# Editing an antibody against an archaeal sulfur carrier protein

Our target is the molybdopterin synthase sulfur carrier subunit from Archaea.

Target sequence: MVKVKLFANFREIVGSKEIEVNVKSVKELLDLLVKDHPKLKDHFSGDKIKEYVHIMINGKIVDDLNVGLKQNDVVAIFPPVSGG

Starting antibody Fv, with heavy and light chains each numbered sequentially: VH: DVQLQESGPSLVKPSQTLSLTCSVTGDSISGGTQSWIRKFPGNRLEYMGYVNPLGRLYYNPSLKSRISITRDTSKNQYYLDLNSVTTEDTATYYCANRGWAYWGQGTLVTVSA VL: DIVLTQSPATLSVTPGNSVSLSCRASQSVDLELHWYQQKSHESPRLLIKFEMISESGIPSRFSGSGSGTDFTLSINSVETEDFGMYFCQQNDDPPKTFGGGTKLEIK

The two are predicted to dock like this:
């Protein structure tokens, strides 16, 4: 299981600060999130993220959506922020 | 190119309702978070409340019985009502969209008898 | 409520020098710590989000760091347009709160 940390608008869309999912890549994770929460498609899909979206795996920002995920990885997905 | 602009009265009497409008151009408000923040004399900022992308409301507990935030997506506007104001509600009021890097210009509202 | 304590209240600096602004939270904010700039007669502008990520269009001389409850905004080689108010803000635990601000002024 991969732990996914969510913030601000993404947290409010998903309804949780964190979830656990069984996925093998960042691409698969993003596609699963959009499938379960269609409003996230405004910000990302498994193929593309908006330039203001940032993804961090185990404390390290990543640029490649094809990066593999292992059991017990922690993924943070950062949304846009303005006004708090 | 997204812009936010506050509008409403600059002077309100104690016990009245303060009503402000945030007009948004350059993008739709329907997919984002719409916020109200105020800055008191002395530079203290207070996050008043917001409506989230799912349409759910959050109000600062210090204001919860007095505040109402609503929106009209067809006009691309959202609104602040603050009931039963006192002189302590004198502040510059800002609207902001959580999904954008912009705040409105701010509008000073003075509460005075 | 999470209290954010900013220090110093006022920081006087000669342009060209570097400064650090402090924000201390009363409890962990789990990366939900952001920095805003507000110049005289302007609206606040987001500089740094989630402790360390620069907002698009922000000069590279601004950077954020910190861990746990102690956070720092650094400005390398302060320019004249940088003078004004700086606020930290947290979104982790409601209500959302701001720090009291640091005024950056010319020495």
């Amino acid at each position: 299981m991969v732990k996914v940390k969510l913030f601000a608008n993404f947290r409010e869309i998903v309804g949780s600060k964190e979830i656990e999912v069984n996925v093998k890549s960042v691409k698969e994770l993003l596609d699963l999130l959009v499938k379960d929460h269609p409003k996230l498609k405004d910000h990302f899909s498994g193929d593309k993220i908006k330039e203001y979206v940032h993804i961090m795996i185990n404390g390290k920002i990543v640029d490649d959506l094809n990066v593999g995920l292992k059991q017990n990885d922690v993924v943070a997905i950062f949304p846009p922020v303005s006004g708090g | 190119d997204v812009q936010l602009q506050e509008s409403g009265p600059s002077l309100v009497k104690p016990s009245q309702t303060l009503s402000l409008t945030c007009s948004v151009t350059g993008d739709s408000i329907s997919g984002g978070t719409q916020s109200w923040i105020r800055k008191f004399p002395g530079n203290r900022l207070e996050y008043m409340g917001y409506v989230n992308p799912l349409g759910r409301l959050y109000y600062n507990p210090s204001l919860k019985s007095r505040i109402s935030i609503t929106r009209d997506t067809s006009k691309n506007q959202y609104y602040l009502d603050l009931n039963s104001v006192t002189t302590e509600d004198t502040a510059t009021y800002y609207c902001a969209n959580r999904g954008w890097a912009y705040w409105g210009q701010g509008t000073l509202v003075t509460v005075s008898a | 409520d999470i209290v954010l304590t900013q220090s110093p209240a006022t920081l006087s600096v000669t342009p060209g020098n570097s400064v650090s602004l402090s924000c201390r939270a009363s409890q962990s904010v789990d990366l939900e710590l952001h920095w805003y700039q507000q110049k005289s007669h302007e609206s606040p502008r987001l500089l740094i989000k989630f402790e360390m990520i620069s907002e698009s269009g922000i000069p590279s001389r601004f950077s954020g760091s910190g861990s746990g409850t102690d956070f720092t905004l650094s400005i390398n080689s302060v320019e004249t347009e940088d003078f004004g108010m700086y606020f930290c803000q947290q979104n982790d635990d409601p209500p959302k709160t701001f720090g009291g601000g640091t005024k950056l002024e010319i020495k």

Every structure we discuss is computed, and every effect comes from comparing predicted interfaces rather than from measurement.

## Light P94R

We begin with light P94R, and predicted affinity rises. The proline in CDR-L3 has no steady contact with the target, whereas arginine forms a salt bridge with E12 on a target helix. Nearby, the backbone of light D92 gains a hydrogen bond to target R11. A long, positive side chain seems well suited to reaching this acid. This mutant becomes the parent sequence.

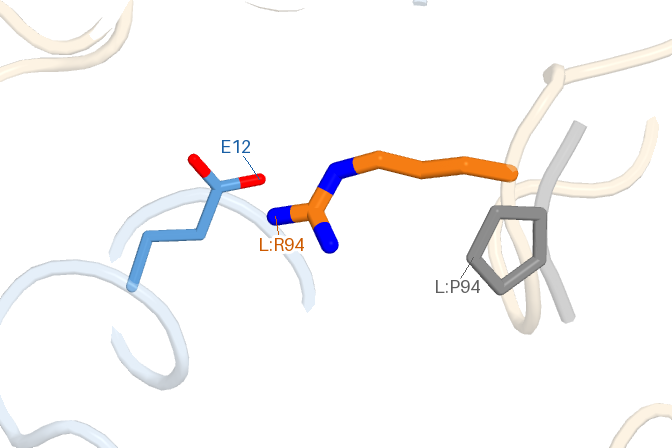
Light P94R beside target E12, with the old side chain in gray, the new one in orange and target residues in blue. Only one of the repeated predictions is pictured each time, with dashes for its possible hydrogen bonds; the text counts only contacts that most of the models share.

## Heavy S30N/A101F and light L31I

Next come heavy S30N/A101F and light L31I, which are predicted to weaken binding greatly. In the parent sequence, heavy S30 makes no steady contact, the heavy A101 backbone hydrogen-bonds to target S82, and light L31 rests against target F7 and F78. The mutant cannot be placed reliably on the target. Phenylalanine might crowd the target's tail, but we cannot single out an edit.

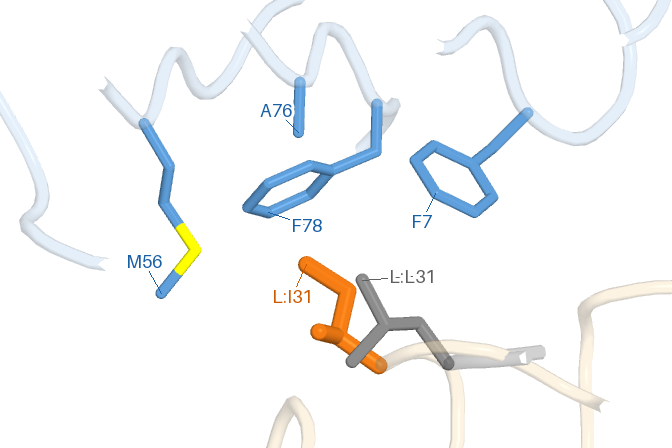
Light L31I with target F7, M56, A76 and F78.

## Heavy T33V and light D30T/N91D

With heavy T33V and light D30T/N91D, predicted affinity falls sharply. Valine lacks the hydroxyl that lets heavy T33 hydrogen-bond to target N9, and threonine lacks the charge that pairs light D30 with target K5. Light N91, which only grazes the target, becomes acidic. No dependable bound structure emerges, so any of these could be responsible.

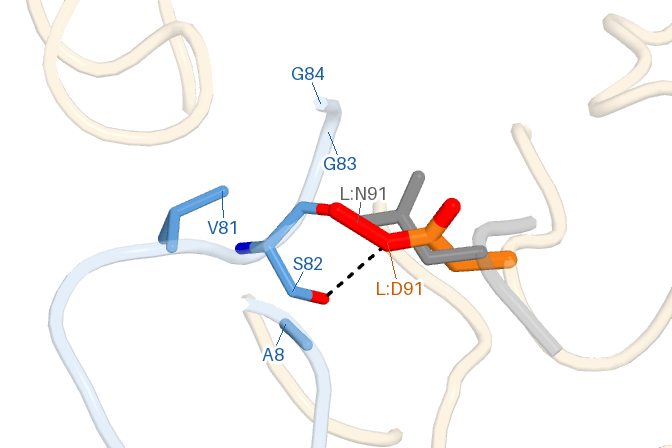
Light N91D with target A8, V81, S82, G83 and G84.

## Heavy L54Y

Heavy L54Y alone is expected to give a much weaker binder. Leucine in CDR-H2 lies against target I13 and K39, while tyrosine finds no lasting contact. Heavy Y50 picks up target G84 but loses E12, and heavy T33 loses its hydrogen bond to target N9. I infer that the larger ring fits poorly here and unsettles its neighbours.

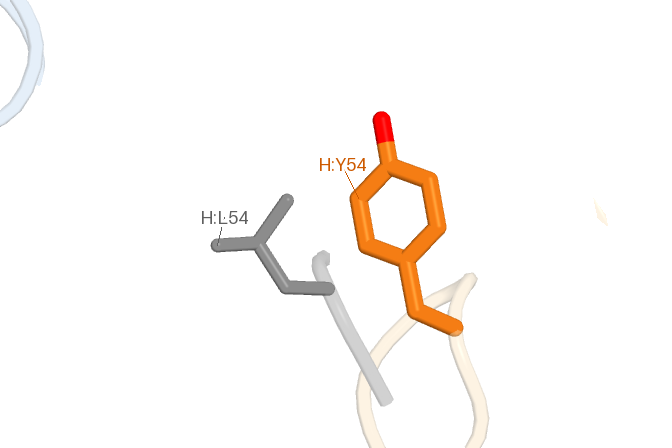
Heavy L54Y, with the old binder laid onto the new pose and no target residue near enough to draw.

## Light L31F

Light L31F leaves predicted affinity about the same. Like leucine, phenylalanine in CDR-L1 covers target F7 and F78, and it also reaches M56. This hydrophobic patch apparently has room for a ring, but the added contact brings no clear benefit. We keep the parent sequence.

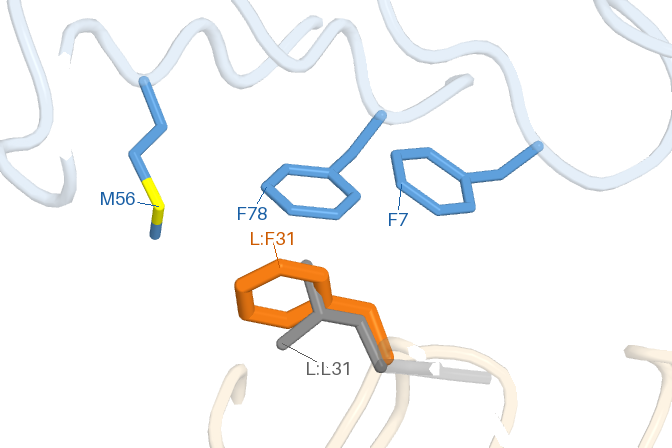
Light L31F with target F7, M56 and F78.

## Light L31F/I53F

Pairing light L31F with light I53F is predicted to strengthen binding. Light F31 again reaches target M56. In CDR-L2, light F53 keeps isoleucine's contacts with target H54 and F78 and adds I61. The antibody shifts: light H34 leaves target V81, while light D30, F50 and E55 gain contacts with target F7, A8 and S82, respectively.

Since light L31F alone makes little difference, the gain points to light I53F, at least alongside F31, probably because the ring covers more hydrophobic surface. Both edits enter the parent sequence.

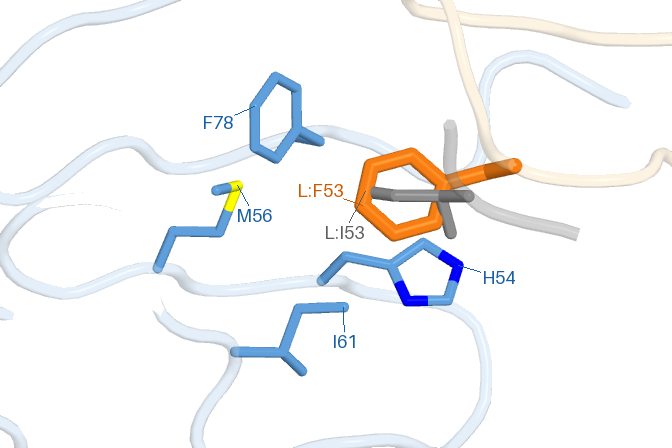
Light I53F with target H54, M56, I61 and F78.

## Heavy Y58R and light F50Y

Now take heavy Y58R with light F50Y: predicted affinity falls. Arginine turns a glancing contact with target E12 into a salt bridge. Tyrosine adds a hydrogen bond to the target P79 backbone but loses A8. The pose moves, and contacts with target N9 and S82 disappear. The new polar bonds may cost more in overall fit than they return, and we keep neither edit.

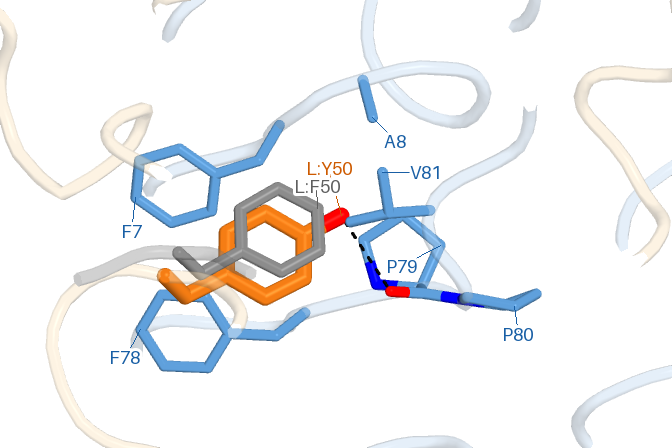
Light F50Y with target F7, A8, F78, P79, P80 and V81.

## Heavy S30E/Y58H/A101V

Heavy S30E/Y58H/A101V is expected to bind about as well as the parent sequence. Heavy position 30 still has no steady partner, and histidine skims target E12 as tyrosine does. Valine in CDR-H3 keeps target V81 but loses S82. Contacts from heavy T33 and P53 to target N9 also go, as does the bond from light E55 to target S82, suggesting that these contribute little. The parent sequence stands.

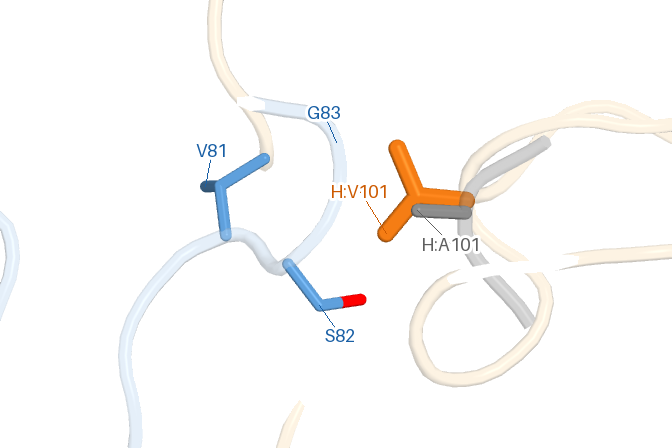
Heavy A101V with target V81, S82 and G83.

## Heavy N52S/A101V

Combining heavy N52S and A101V is predicted to weaken binding. Asparagine in CDR-H2 hydrogen-bonds to target E12 and lies against it; the shorter serine does neither. Valine loses target V81 and S82. As the pose shifts, heavy Y50 also releases target E12, though light K96 gains a bond to the target G83 backbone. Because the previous mutant tolerates this valine, I suspect the serine, although it is never tested alone.

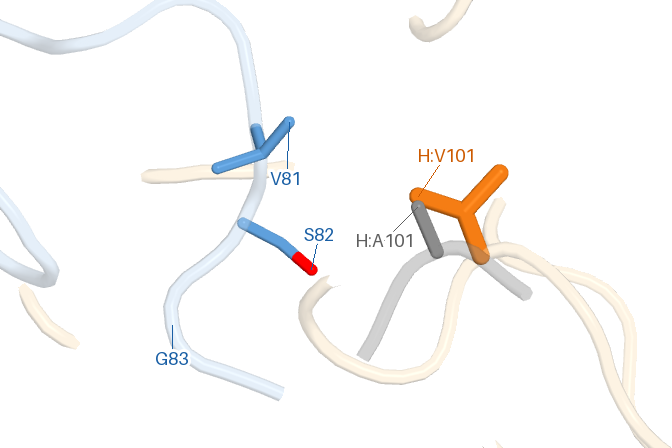
Heavy A101V with target V81, S82 and G83.

## Heavy P53I/R98N and light D93E

Heavy P53I/R98N with light D93E is expected to be a stronger binder. Isoleucine retains proline's contacts with target N9 and I13, though not E12. Heavy position 98 only brushes the target's tail before and after. Light D93 has no steady partner, but glutamate, one carbon longer, forms a salt bridge with target K17.

That reach is a plausible source of the gain, which comes despite lost contacts with target N9 and S82 elsewhere. We cannot divide the credit, and all three edits join the parent sequence.

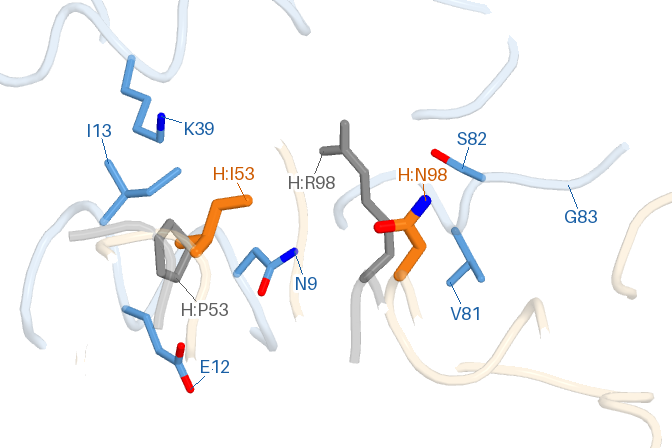
Heavy P53I/R98N with target N9, E12, I13, K39, V81, S82 and G83.

## Light F31L/D92S

For light F31L/D92S, predicted affinity falls. Leucine keeps target F78 but loses F7 and M56. Light D92 forms salt bridges and backbone hydrogen bonds with target R11 and K17, whereas serine merely grazes K17. Light E32 also loses its bond to the target A8 backbone. Since leucine and phenylalanine fare alike earlier, the missing acid is the likelier cause, though both may matter.

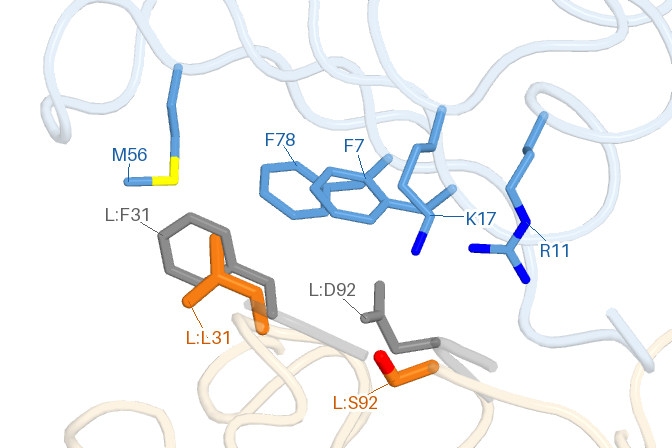
Light F31L/D92S with target F7, R11, K17, M56 and F78.

## Light F53I

What about light F53I alone? It is expected to be a weaker binder. Isoleucine still meets target H54 and F78 but no longer reaches I61. The antibody shifts, gaining contacts with target N9, V81 and G84 while losing packing against F7, A8 and E12. This reversal supports our earlier reading: the ring probably both covers the patch and helps set the antibody's orientation. We keep phenylalanine.

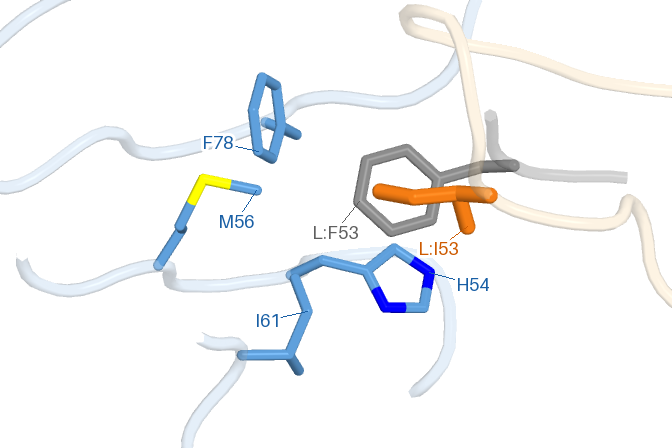
Light F53I with target H54, M56, I61 and F78.

## Heavy I53Q/N98T and light F53S

Heavy I53Q/N98T plus light F53S sends predicted affinity far down. Polar side chains replace heavy I53, which sits against target N9 and I13, and light F53, which covers target H54, I61 and F78. Heavy N98 has little contact to lose. Removing hydrophobic surface from both chains could explain the result, but the mutant's placement is too uncertain to inspect.

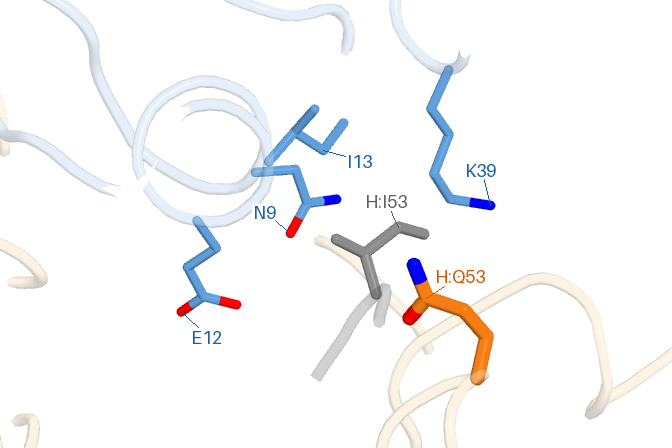
Heavy I53Q, laid onto the earlier design's pose, with target N9, E12, I13 and K39.

## Light F31L/E55R/R94K

Light F31L/E55R/R94K is predicted to weaken binding. Leucine gives up target M56. Arginine at light 55 meets target V81, where glutamate has no steady contact. Lysine forms a salt bridge with target E12, which light R94 only grazes in the current parent sequence. Meanwhile, heavy N52 loses its hydrogen bond to that same acid. With gains and losses mixed, the contacts give no clear explanation.

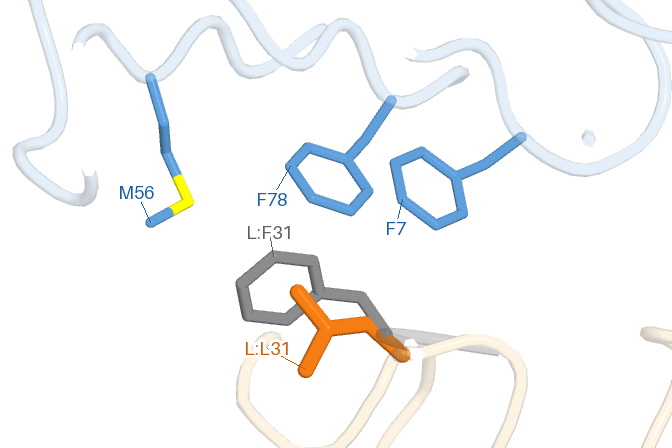
Light F31L with target F7, M56 and F78.

## Heavy Y102H and light D30P/D92Y

With heavy Y102H and light D30P/D92Y, we expect a far weaker binder. Heavy position 102 has no steady contact either way. Proline loses the salt bridge to target K5 and scarcely meets F7. Tyrosine preserves the backbone bonds to target R11 and K17 but cannot form aspartate's salt bridges. Light N91 adds a backbone bond to target R11, yet such bonds seem unable to replace the missing charges.

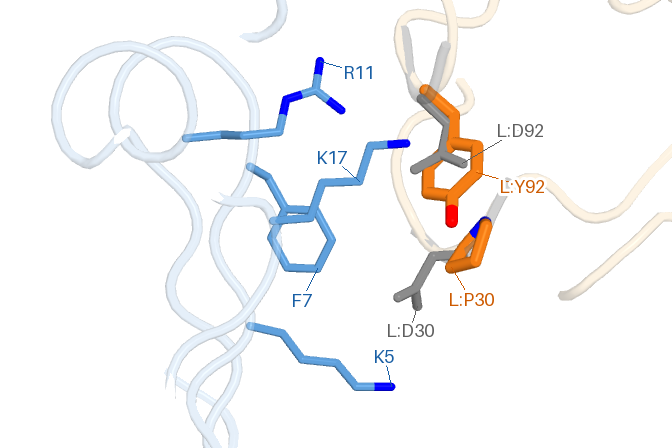
Light D30P/D92Y with target K5, F7, R11 and K17.

## Heavy Y50I and light D30L/F53H

Predicted affinity drops steeply with heavy Y50I and light D30L/F53H. Isoleucine cannot make heavy Y50's hydrogen bond to target E12, leucine cannot pair with target K5, and histidine offers a smaller, more polar ring to target H54, I61 and F78. No reliable complex is predicted, so we cannot tell which change matters most.

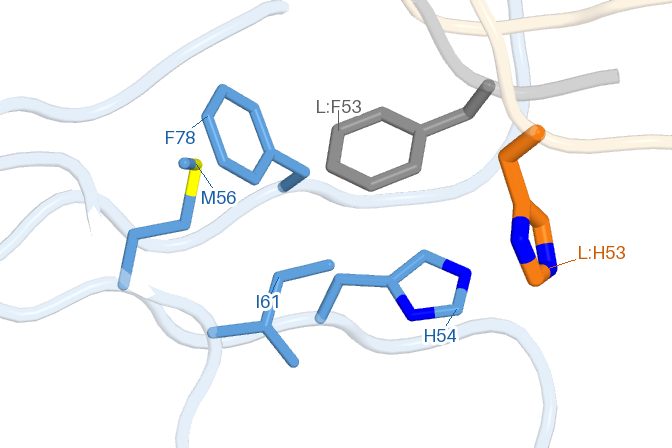
Light F53H with target H54, M56, I61 and F78.

## Heavy T33A and light E32D/N91G

Heavy T33A and light E32D/N91G shorten three side chains, and predicted affinity rises. Alanine gives up a faint contact with target N9. Aspartate keeps target F7 but loses glutamate's salt bridge to R11 and hydrogen bond to the A8 backbone. Glycine, like asparagine, only brushes target R11, and now also G83.

Elsewhere, heavy Y50 loses its packing against target E12, but light H34 and Q89 both gain hydrogen bonds to the target G83 backbone. Smaller side chains may make room for the target's tail, though no edit is isolated. We carry all three forward.

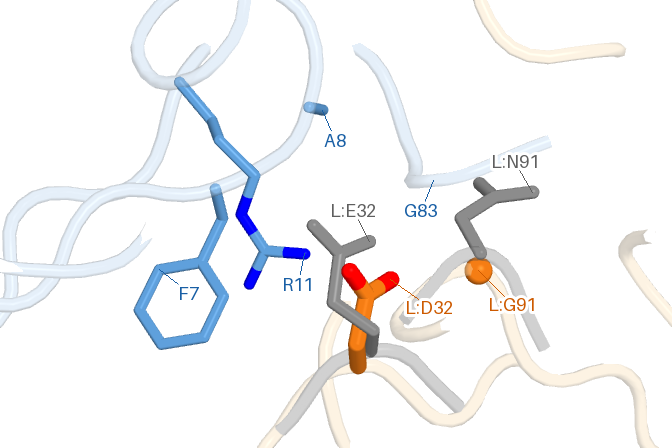
Light E32D/N91G with target F7, A8, R11 and G83.

## The resulting design

This mutant is our best overall, carrying heavy T33A/P53I/R98N and light L31F/E32D/I53F/N91G/D93E/P94R. Its interface is confidently modelled, and it is predicted to bind far more strongly than the starting antibody.

Final sequence: VH: DVQLQESGPSLVKPSQTLSLTCSVTGDSISGGAQSWIRKFPGNRLEYMGYVNILGRLYYNPSLKSRISITRDTSKNQYYLDLNSVTTEDTATYYCANNGWAYWGQGTLVTVSA VL: DIVLTQSPATLSVTPGNSVSLSCRASQSVDFDLHWYQQKSHESPRLLIKFEMFSESGIPSRFSGSGSGTDFTLSINSVETEDFGMYFCQQGDERPKTFGGGTKLEIK

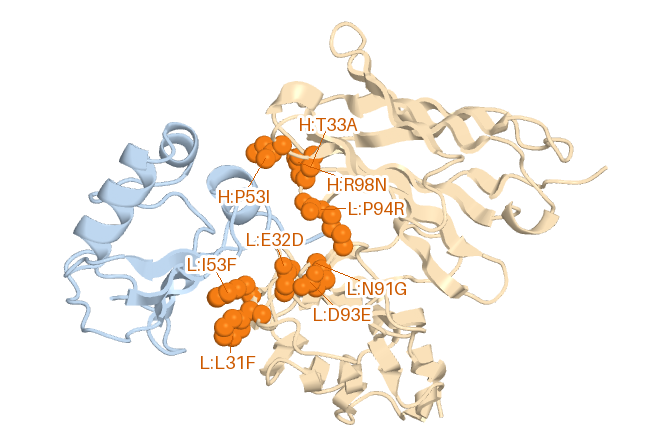
The whole final complex, with the target in pale blue, the binder in pale orange and side chains that differ from the start as orange spheres.

## What this target wants

The predictions favor hydrophobic cover for target F7, H54, M56, I61 and F78, supplied by phenylalanines at light 31, 50 and 53. The evidence for a ring is clearest at light 53.

Around that patch, they favor complementary charges: light D30 for target K5, light D92 for target R11 and K17, and light E93 for target K17. Target E12 takes a salt bridge from light R94 and hydrogen bonds from heavy Y50 and N52. Beside these, aliphatic heavy I53 and L54 meet target N9 and K39.

For the target's tail, they appear to favor space, with light G91 and D32 kept small, and backbone hydrogen bonds from light H34, Q89 and K96.

They argue against tyrosine at heavy 54 and isoleucine at light 53. Removing the acid at light 30 or 92, or making light 53 polar, also looks unfavorable, though we see those edits only in combination. And a new salt bridge is not enough by itself: the predictions favor it when the surrounding fit holds.